# Substitutions in a minibinder against a bacterial putative addiction module antidote protein

Target sequence: MNKRNPAASHEAEMIKDFRSRPRRAAAYLNAALEIACEQNDPSLLLSALATVARARGMSKVARDATLQRESLHRMLSKKGNPQWRSLFRVLRALDLRPRIDAA

Starting minibinder sequence: MSEEAERELENAVSELLEILERRWDRSGGSREDRRRIREEVLEEARERFERLAEKYGVARDAELYYRIFEFAVEELDRDRD

All structures and binding outcomes described here are computed rather than measured.

## Design 1: R80W

R80W, in binder helix 3, lowers predicted affinity relative to the starting design, which is the baseline until another design ranks higher. Binder R80 lies near the like-charged target R21. Tryptophan removes that pairing but only grazes target R23, to which binder D79 gains a backbone hydrogen bond. These contacts do not explain the loss.

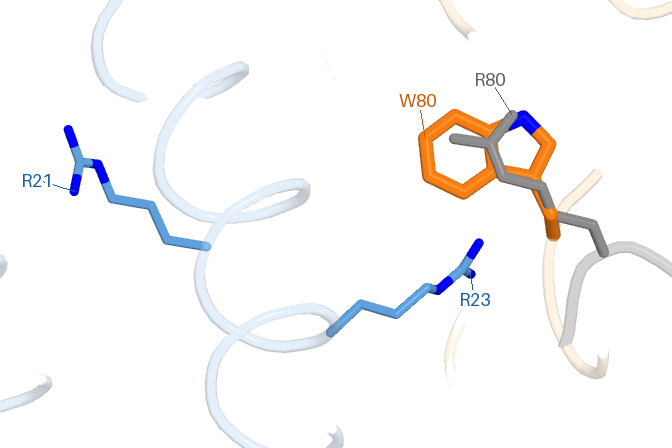
R80W, with the old side chain in gray, the new one in orange and target R21 and R23 in blue. Dashes in these pictures mark polar contacts in a single prediction; only those that persist from model to model count as bonds in the text.

## Design 2: R7W

With R7W in helix 1, predicted affinity is essentially unchanged. The arginine rests against target R54 despite their shared positive charge, whereas tryptophan lies against target H10 and M14. One set of contacts may simply replace another of similar value. The baseline keeps R7.

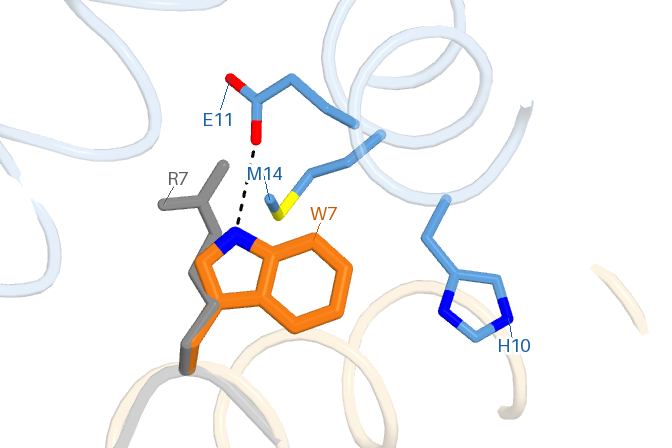
R7W near target H10, E11 and M14, with the old binder superimposed on the new pose.

## Design 3: A72L

A72L in helix 3 is computed to be strongly unfavorable. Alanine sits against target A27, and leucine also reaches target Y28. Although new contacts form with target H10 and M14, binder V13 and I68 lose their packing against Y28, and binder E75 its packing against A27. The larger side chain probably crowds a closely fitted patch.

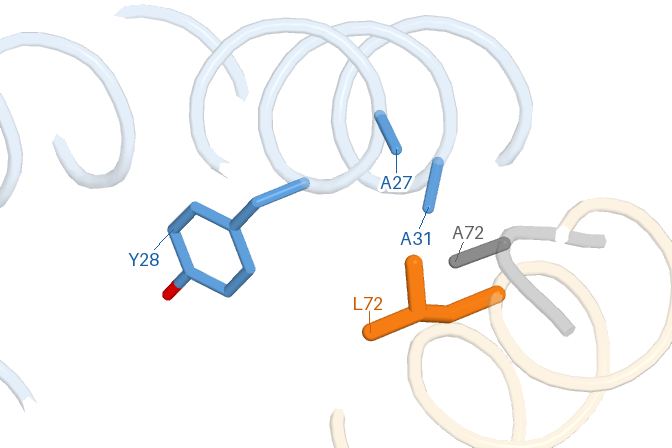
A72L beside target A27, Y28 and A31.

## Design 4: R67Y

Predicted affinity decreases sharply with R67Y in helix 3. Arginine lies along target I35 and forms a salt bridge with target E38. Tyrosine preserves the I35 contact but has no positive charge to offer E38. That loss is the likely cost, even though binder E18 gains a salt bridge with target R24.

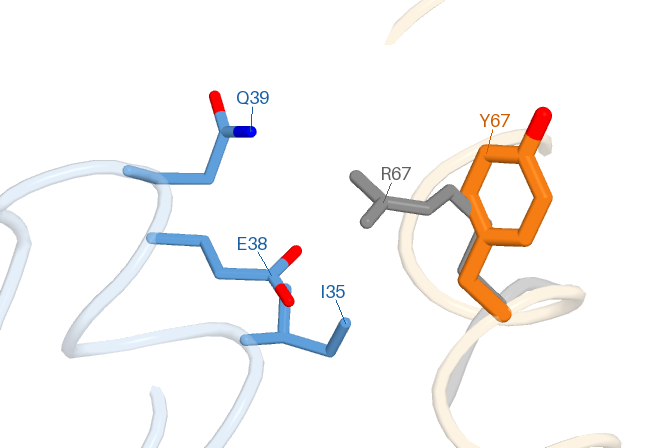
R67Y with target I35, E38 and Q39.

## Design 5: I68M

I68M, also in helix 3, comes out about level with the baseline in the prediction and is not retained. Either side chain contacts target Y28, A31 and A32, but methionine trades target I35 for L44, and some polar contacts rearrange elsewhere. This hydrophobic patch appears to accept a flexible chain as readily as a branched one.

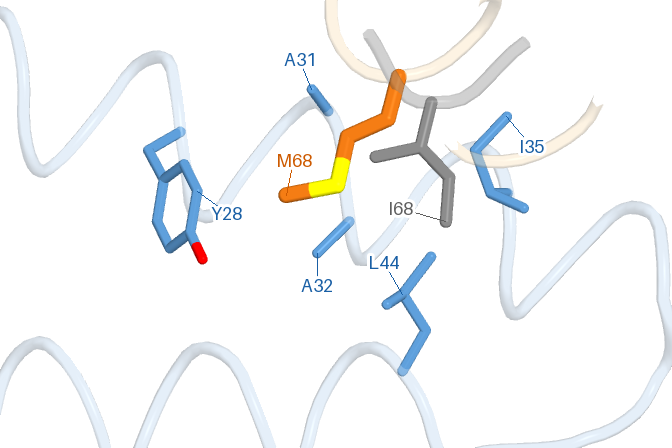
I68M among target Y28, A31, A32, I35 and L44.

## Design 6: R7Q

The helix 1 substitution R7Q is computed to be neutral. Glutamine removes the positive charge beside target R54 but also gives up most of the contact with it. The effects may cancel, or, as R7W also suggests, this position may contribute little.

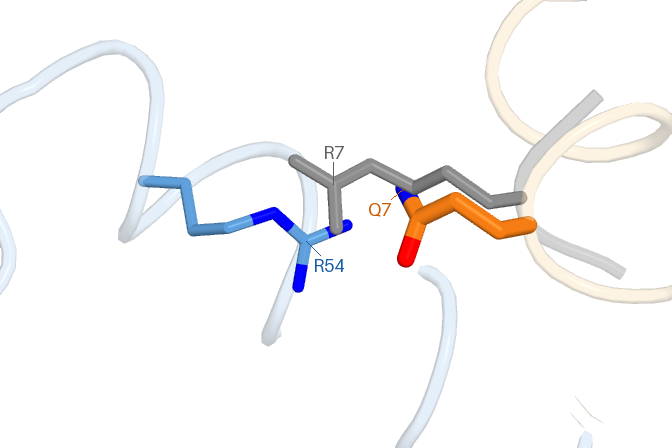
R7Q next to target R54.

## Design 7: F71Y

F71Y in helix 3 leaves predicted affinity about where it was. Phenylalanine and tyrosine both rest on target A31 and E34. The added hydroxyl finds no hydrogen-bond partner on the target, which plausibly accounts for its lack of effect.

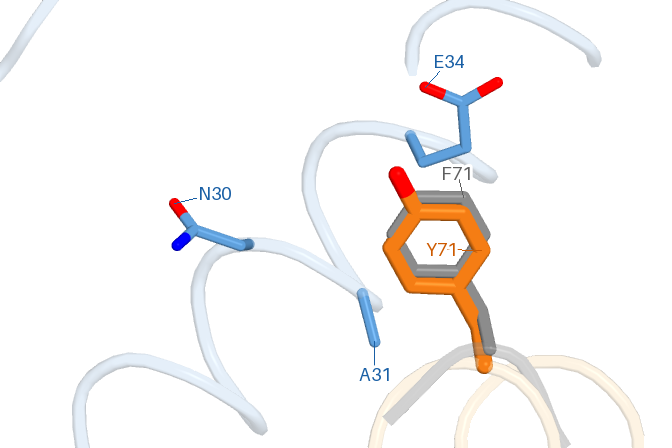
F71Y alongside target N30, A31 and E34.

## Design 8: L64R

The design with L64R in helix 3 ranks about the same as the baseline. Leucine touches target I35 and Q39. Arginine leaves I35, hydrogen-bonds to Q39 and forms a salt bridge with target D41, while contacts appear elsewhere with target K78 and R23. Polar groups must shed water to pair, so the gains may only repay the lost hydrophobic contact. Binder L64 stays.

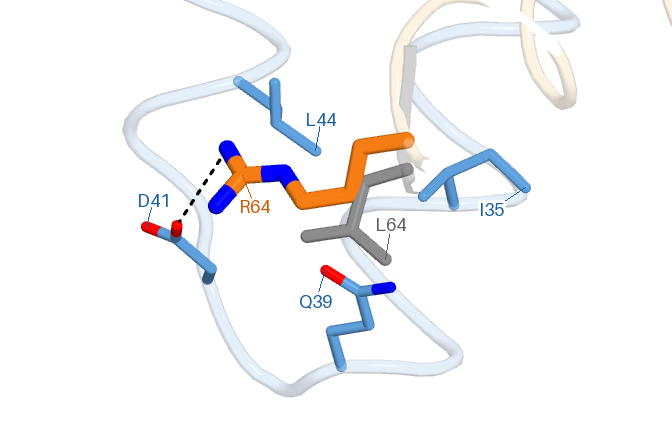
L64R with target I35, Q39, D41 and L44.

## Design 9: E21D

Predicted affinity is lower with E21D in helix 1. Binder E21 forms salt bridges with target R21 and R24. Aspartate has the same charge but is a methylene shorter, and it pairs only with R24. Reach therefore seems to matter along with charge.

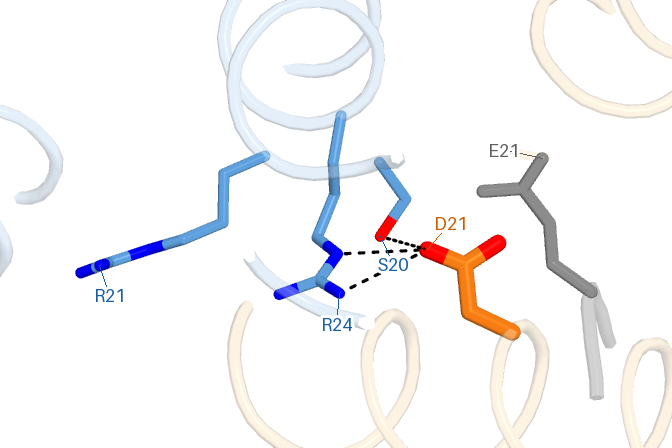
E21D near target S20, R21 and R24.

## Design 10: E21A

E21A, at the same position, comes out far behind in the prediction. Alanine forfeits the salt bridges to target R21 and R24 and scarcely reaches the latter. The binder shifts, and its L17 also loses contact with target R24. Together with E21D, this suggests that the carboxylate helps anchor helix 1: shortening its reach is costly, and removing it is more so.

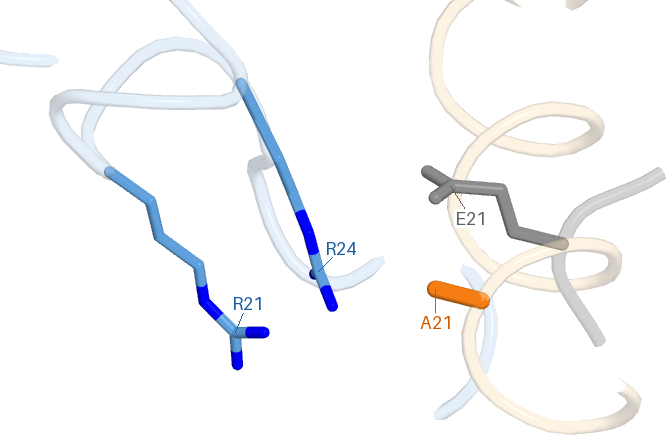
E21A facing target R21 and R24.

## Design 11: L17Y

L17Y in helix 1 ranks far lower than the baseline. Leucine fits against target R24 and Y28. The tyrosine variant cannot be placed reliably on the target, so its contacts are unknown. One possibility is that the space is too tight for a long, rigid ring.

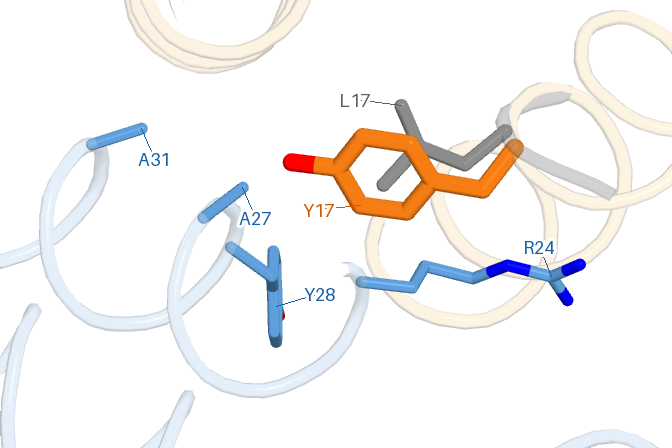
L17Y superimposed on the earlier design's pose, with target R24, A27, Y28 and A31.

## Design 12: D25E

D25E, farther along helix 1, is computed to be unfavorable. Either acid forms a salt bridge with target R21, but with glutamate the binder settles in a different position. Accommodating the longer chain may compromise the fit elsewhere, although the contacts alone do not show why.

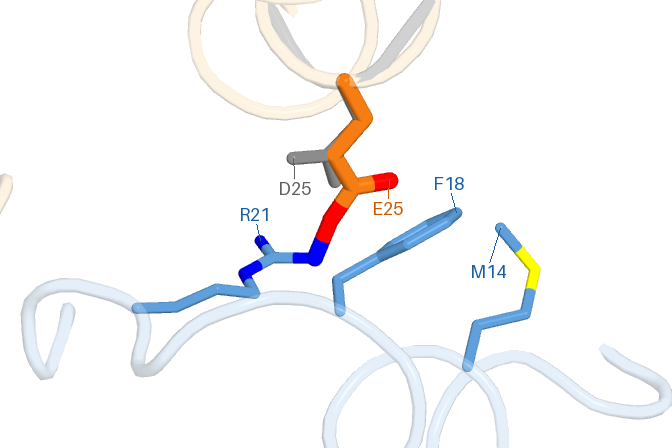
D25E with target M14, F18 and R21, the old binder overlaid on the new pose.

## Design 13: E10S

With E10S in helix 1, predicted affinity increases over the baseline, which is still the starting design. Glutamate hydrogen-bonds to target S47 and T51 and forms a salt bridge with target R54. Serine gives up that bridge, keeps the hydrogen bonds and adds others to target Y28 and the backbone of S47. Binder N11 now hydrogen-bonds to R54, and binder E6 settles against target S47 and K78. A small polar residue probably permits a closer fit. E10S becomes the baseline.

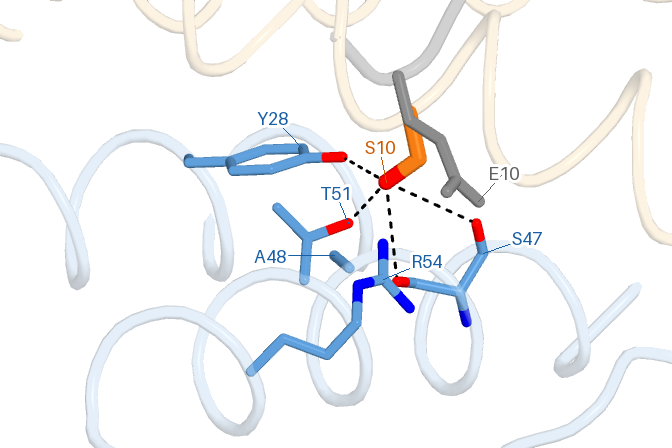
E10S among target Y28, S47, A48, T51 and R54.

## Design 14: E6Y

Adding E6Y, a turn earlier in helix 1, is computed to be favorable. Glutamate hydrogen-bonds to target S47 and lies against S47 and K78. Tyrosine extends this packing to target S43 and S77 and hydrogen-bonds to the target backbone at S43, S47, L76 and S77. Binder E3 also engages K78. The broad ring may cover this meeting of helix and loop more fully than the acid does. The baseline is now E6Y/E10S.

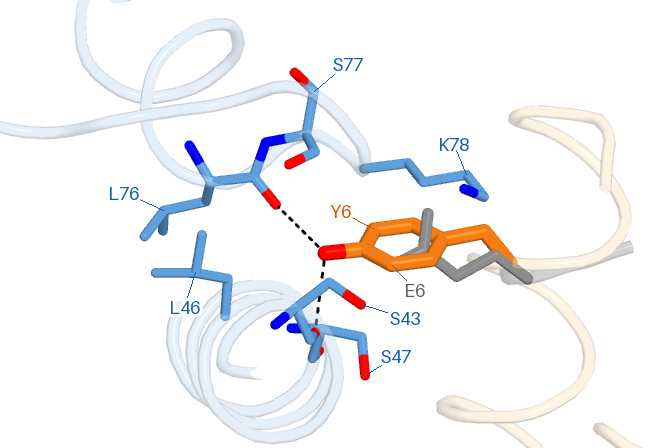
E6Y with target S43, L46, S47, L76, S77 and K78.

## Design 15: N11H

N11H in helix 1 makes no appreciable difference to predicted affinity and is not carried forward. Asparagine hydrogen-bonds to target T51 and R54, whereas histidine merely brushes T51. Those bonds seem to add little, perhaps because water can satisfy the same groups.

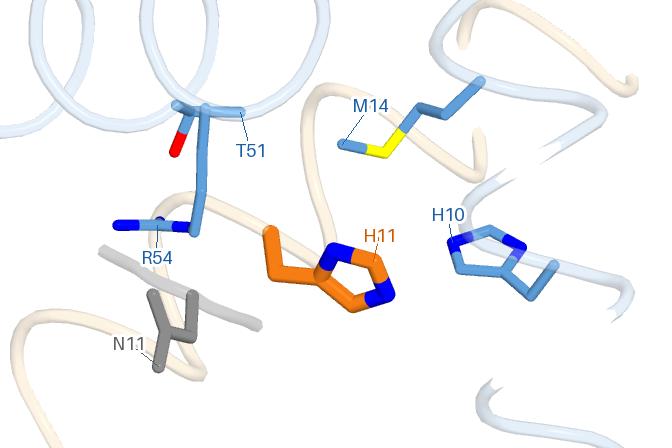
N11H near target H10, M14, T51 and R54.

## Design 16: V13L

Predicted affinity is much lower with V13L in helix 1. Valine and leucine both contact target Y28, but the surroundings change. Binder E3 loses its hold on target K78, and binder Y6 loses its hydrogen bond to the backbone of target S43. New contacts with target S47 and R23 do not compensate. The extra bulk may push the start of helix 1 out of place.

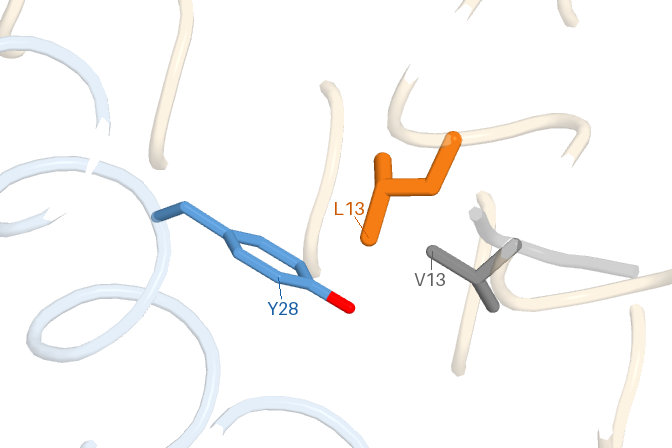
V13L beside target Y28.

## Design 17: F71L

F71L in helix 3 comes out ahead in the prediction. Leucine keeps phenylalanine's contacts with target A31 and E34 and also reaches target I35. Since tyrosine makes no difference here, a branched aliphatic chain seems to fit this helical surface better than a flat ring. The baseline becomes E6Y/E10S/F71L.

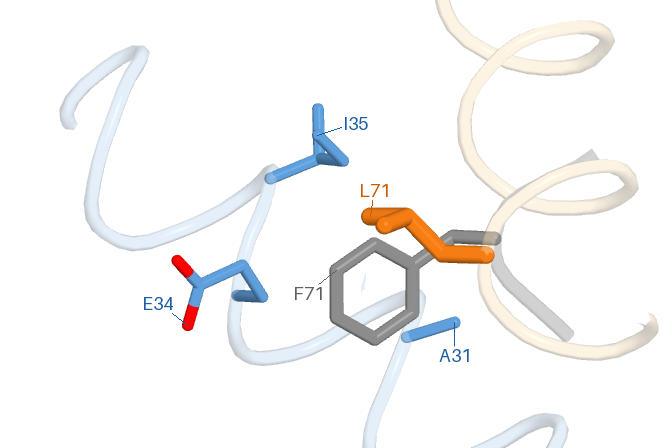
F71L against target A31, E34 and I35.

## Design 18: D25N

Predicted affinity holds steady with D25N in helix 1. In the current baseline, binder D25 lies against target K16 and forms its salt bridge there, rather than with target R21. Asparagine loses the bridge but keeps the packing and makes a backbone hydrogen bond to K16, while binder S14 gains contact with target Y28. Length may matter more than charge here, though the evidence from D25E comes from an earlier baseline. D25 is retained.

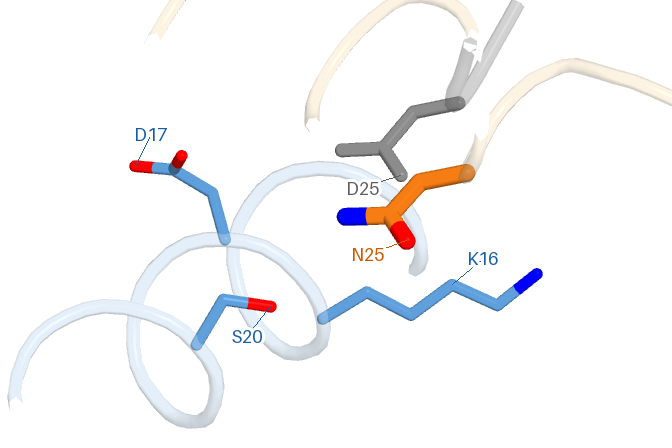
D25N with target K16, D17 and S20.

## Design 19: Y6F

Y6F in helix 1 ranks about level with the baseline, which keeps its tyrosine. Phenylalanine covers the same target residues, S43, S47, S77 and K78, without the hydrogen bonds to the target backbone. Binder S10 and Y65 gain contacts with S47. The predicted benefit of E6Y thus probably owes more to the ring than to the hydroxyl.

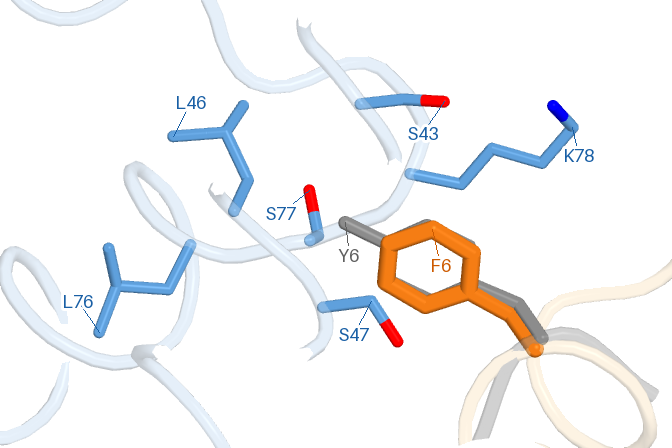
Y6F with target S43, L46, S47, L76, S77 and K78.

## The final design: E6Y/E10S/F71L

The best design overall carries E6Y/E10S/F71L. Its predicted affinity is far higher than that of the starting design, and its interface is modelled with confidence.

Final sequence: MSEEAYRELSNAVSELLEILERRWDRSGGSREDRRRIREEVLEEARERFERLAEKYGVARDAELYYRIFELAVEELDRDRD

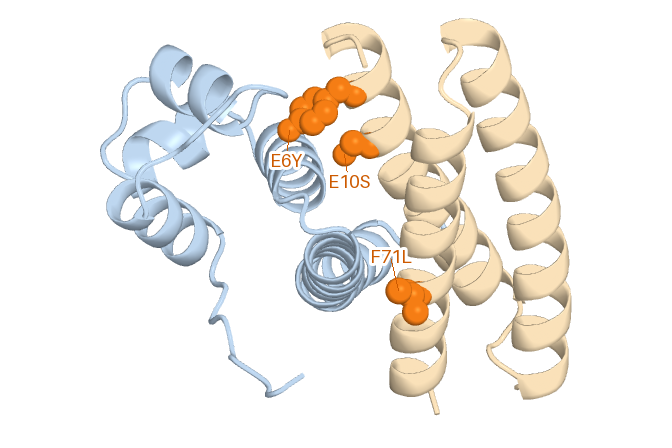
The whole final complex, with the target in pale blue, the binder in pale orange and the side chains changed by E6Y/E10S/F71L as orange spheres.

## What the predictions favor against this target

On binder helix 1, the predictions favor an aromatic ring at position 6, against target S43, S47, S77 and K78, and a small hydrogen-bonding serine at position 10, among target Y28, S47 and T51. Binder V13 and L17 supply aliphatic packing against target Y28. Position 21 does best with glutamate, whose salt bridge to target R24 persists in the final design. Position 25 accepts aspartate or the similarly sized asparagine.

On binder helix 3, they favor arginine at position 67 to pair with target E38, isoleucine or methionine at 68 for the hydrophobic patch around target A31 and A32, leucine over a ring at 71, and a small alanine at 72 opposite target A27. Binder positions 7, 11 and 64 tolerate the substitutions tried.

The predictions argue most strongly against adding bulk at binder positions 13, 17 and 72, around target A27 and Y28, and against removing the charge of binder E21 or R67. Shortening the acid at 21, lengthening the one at 25 and placing tryptophan at 80 carry smaller predicted costs but are also best avoided.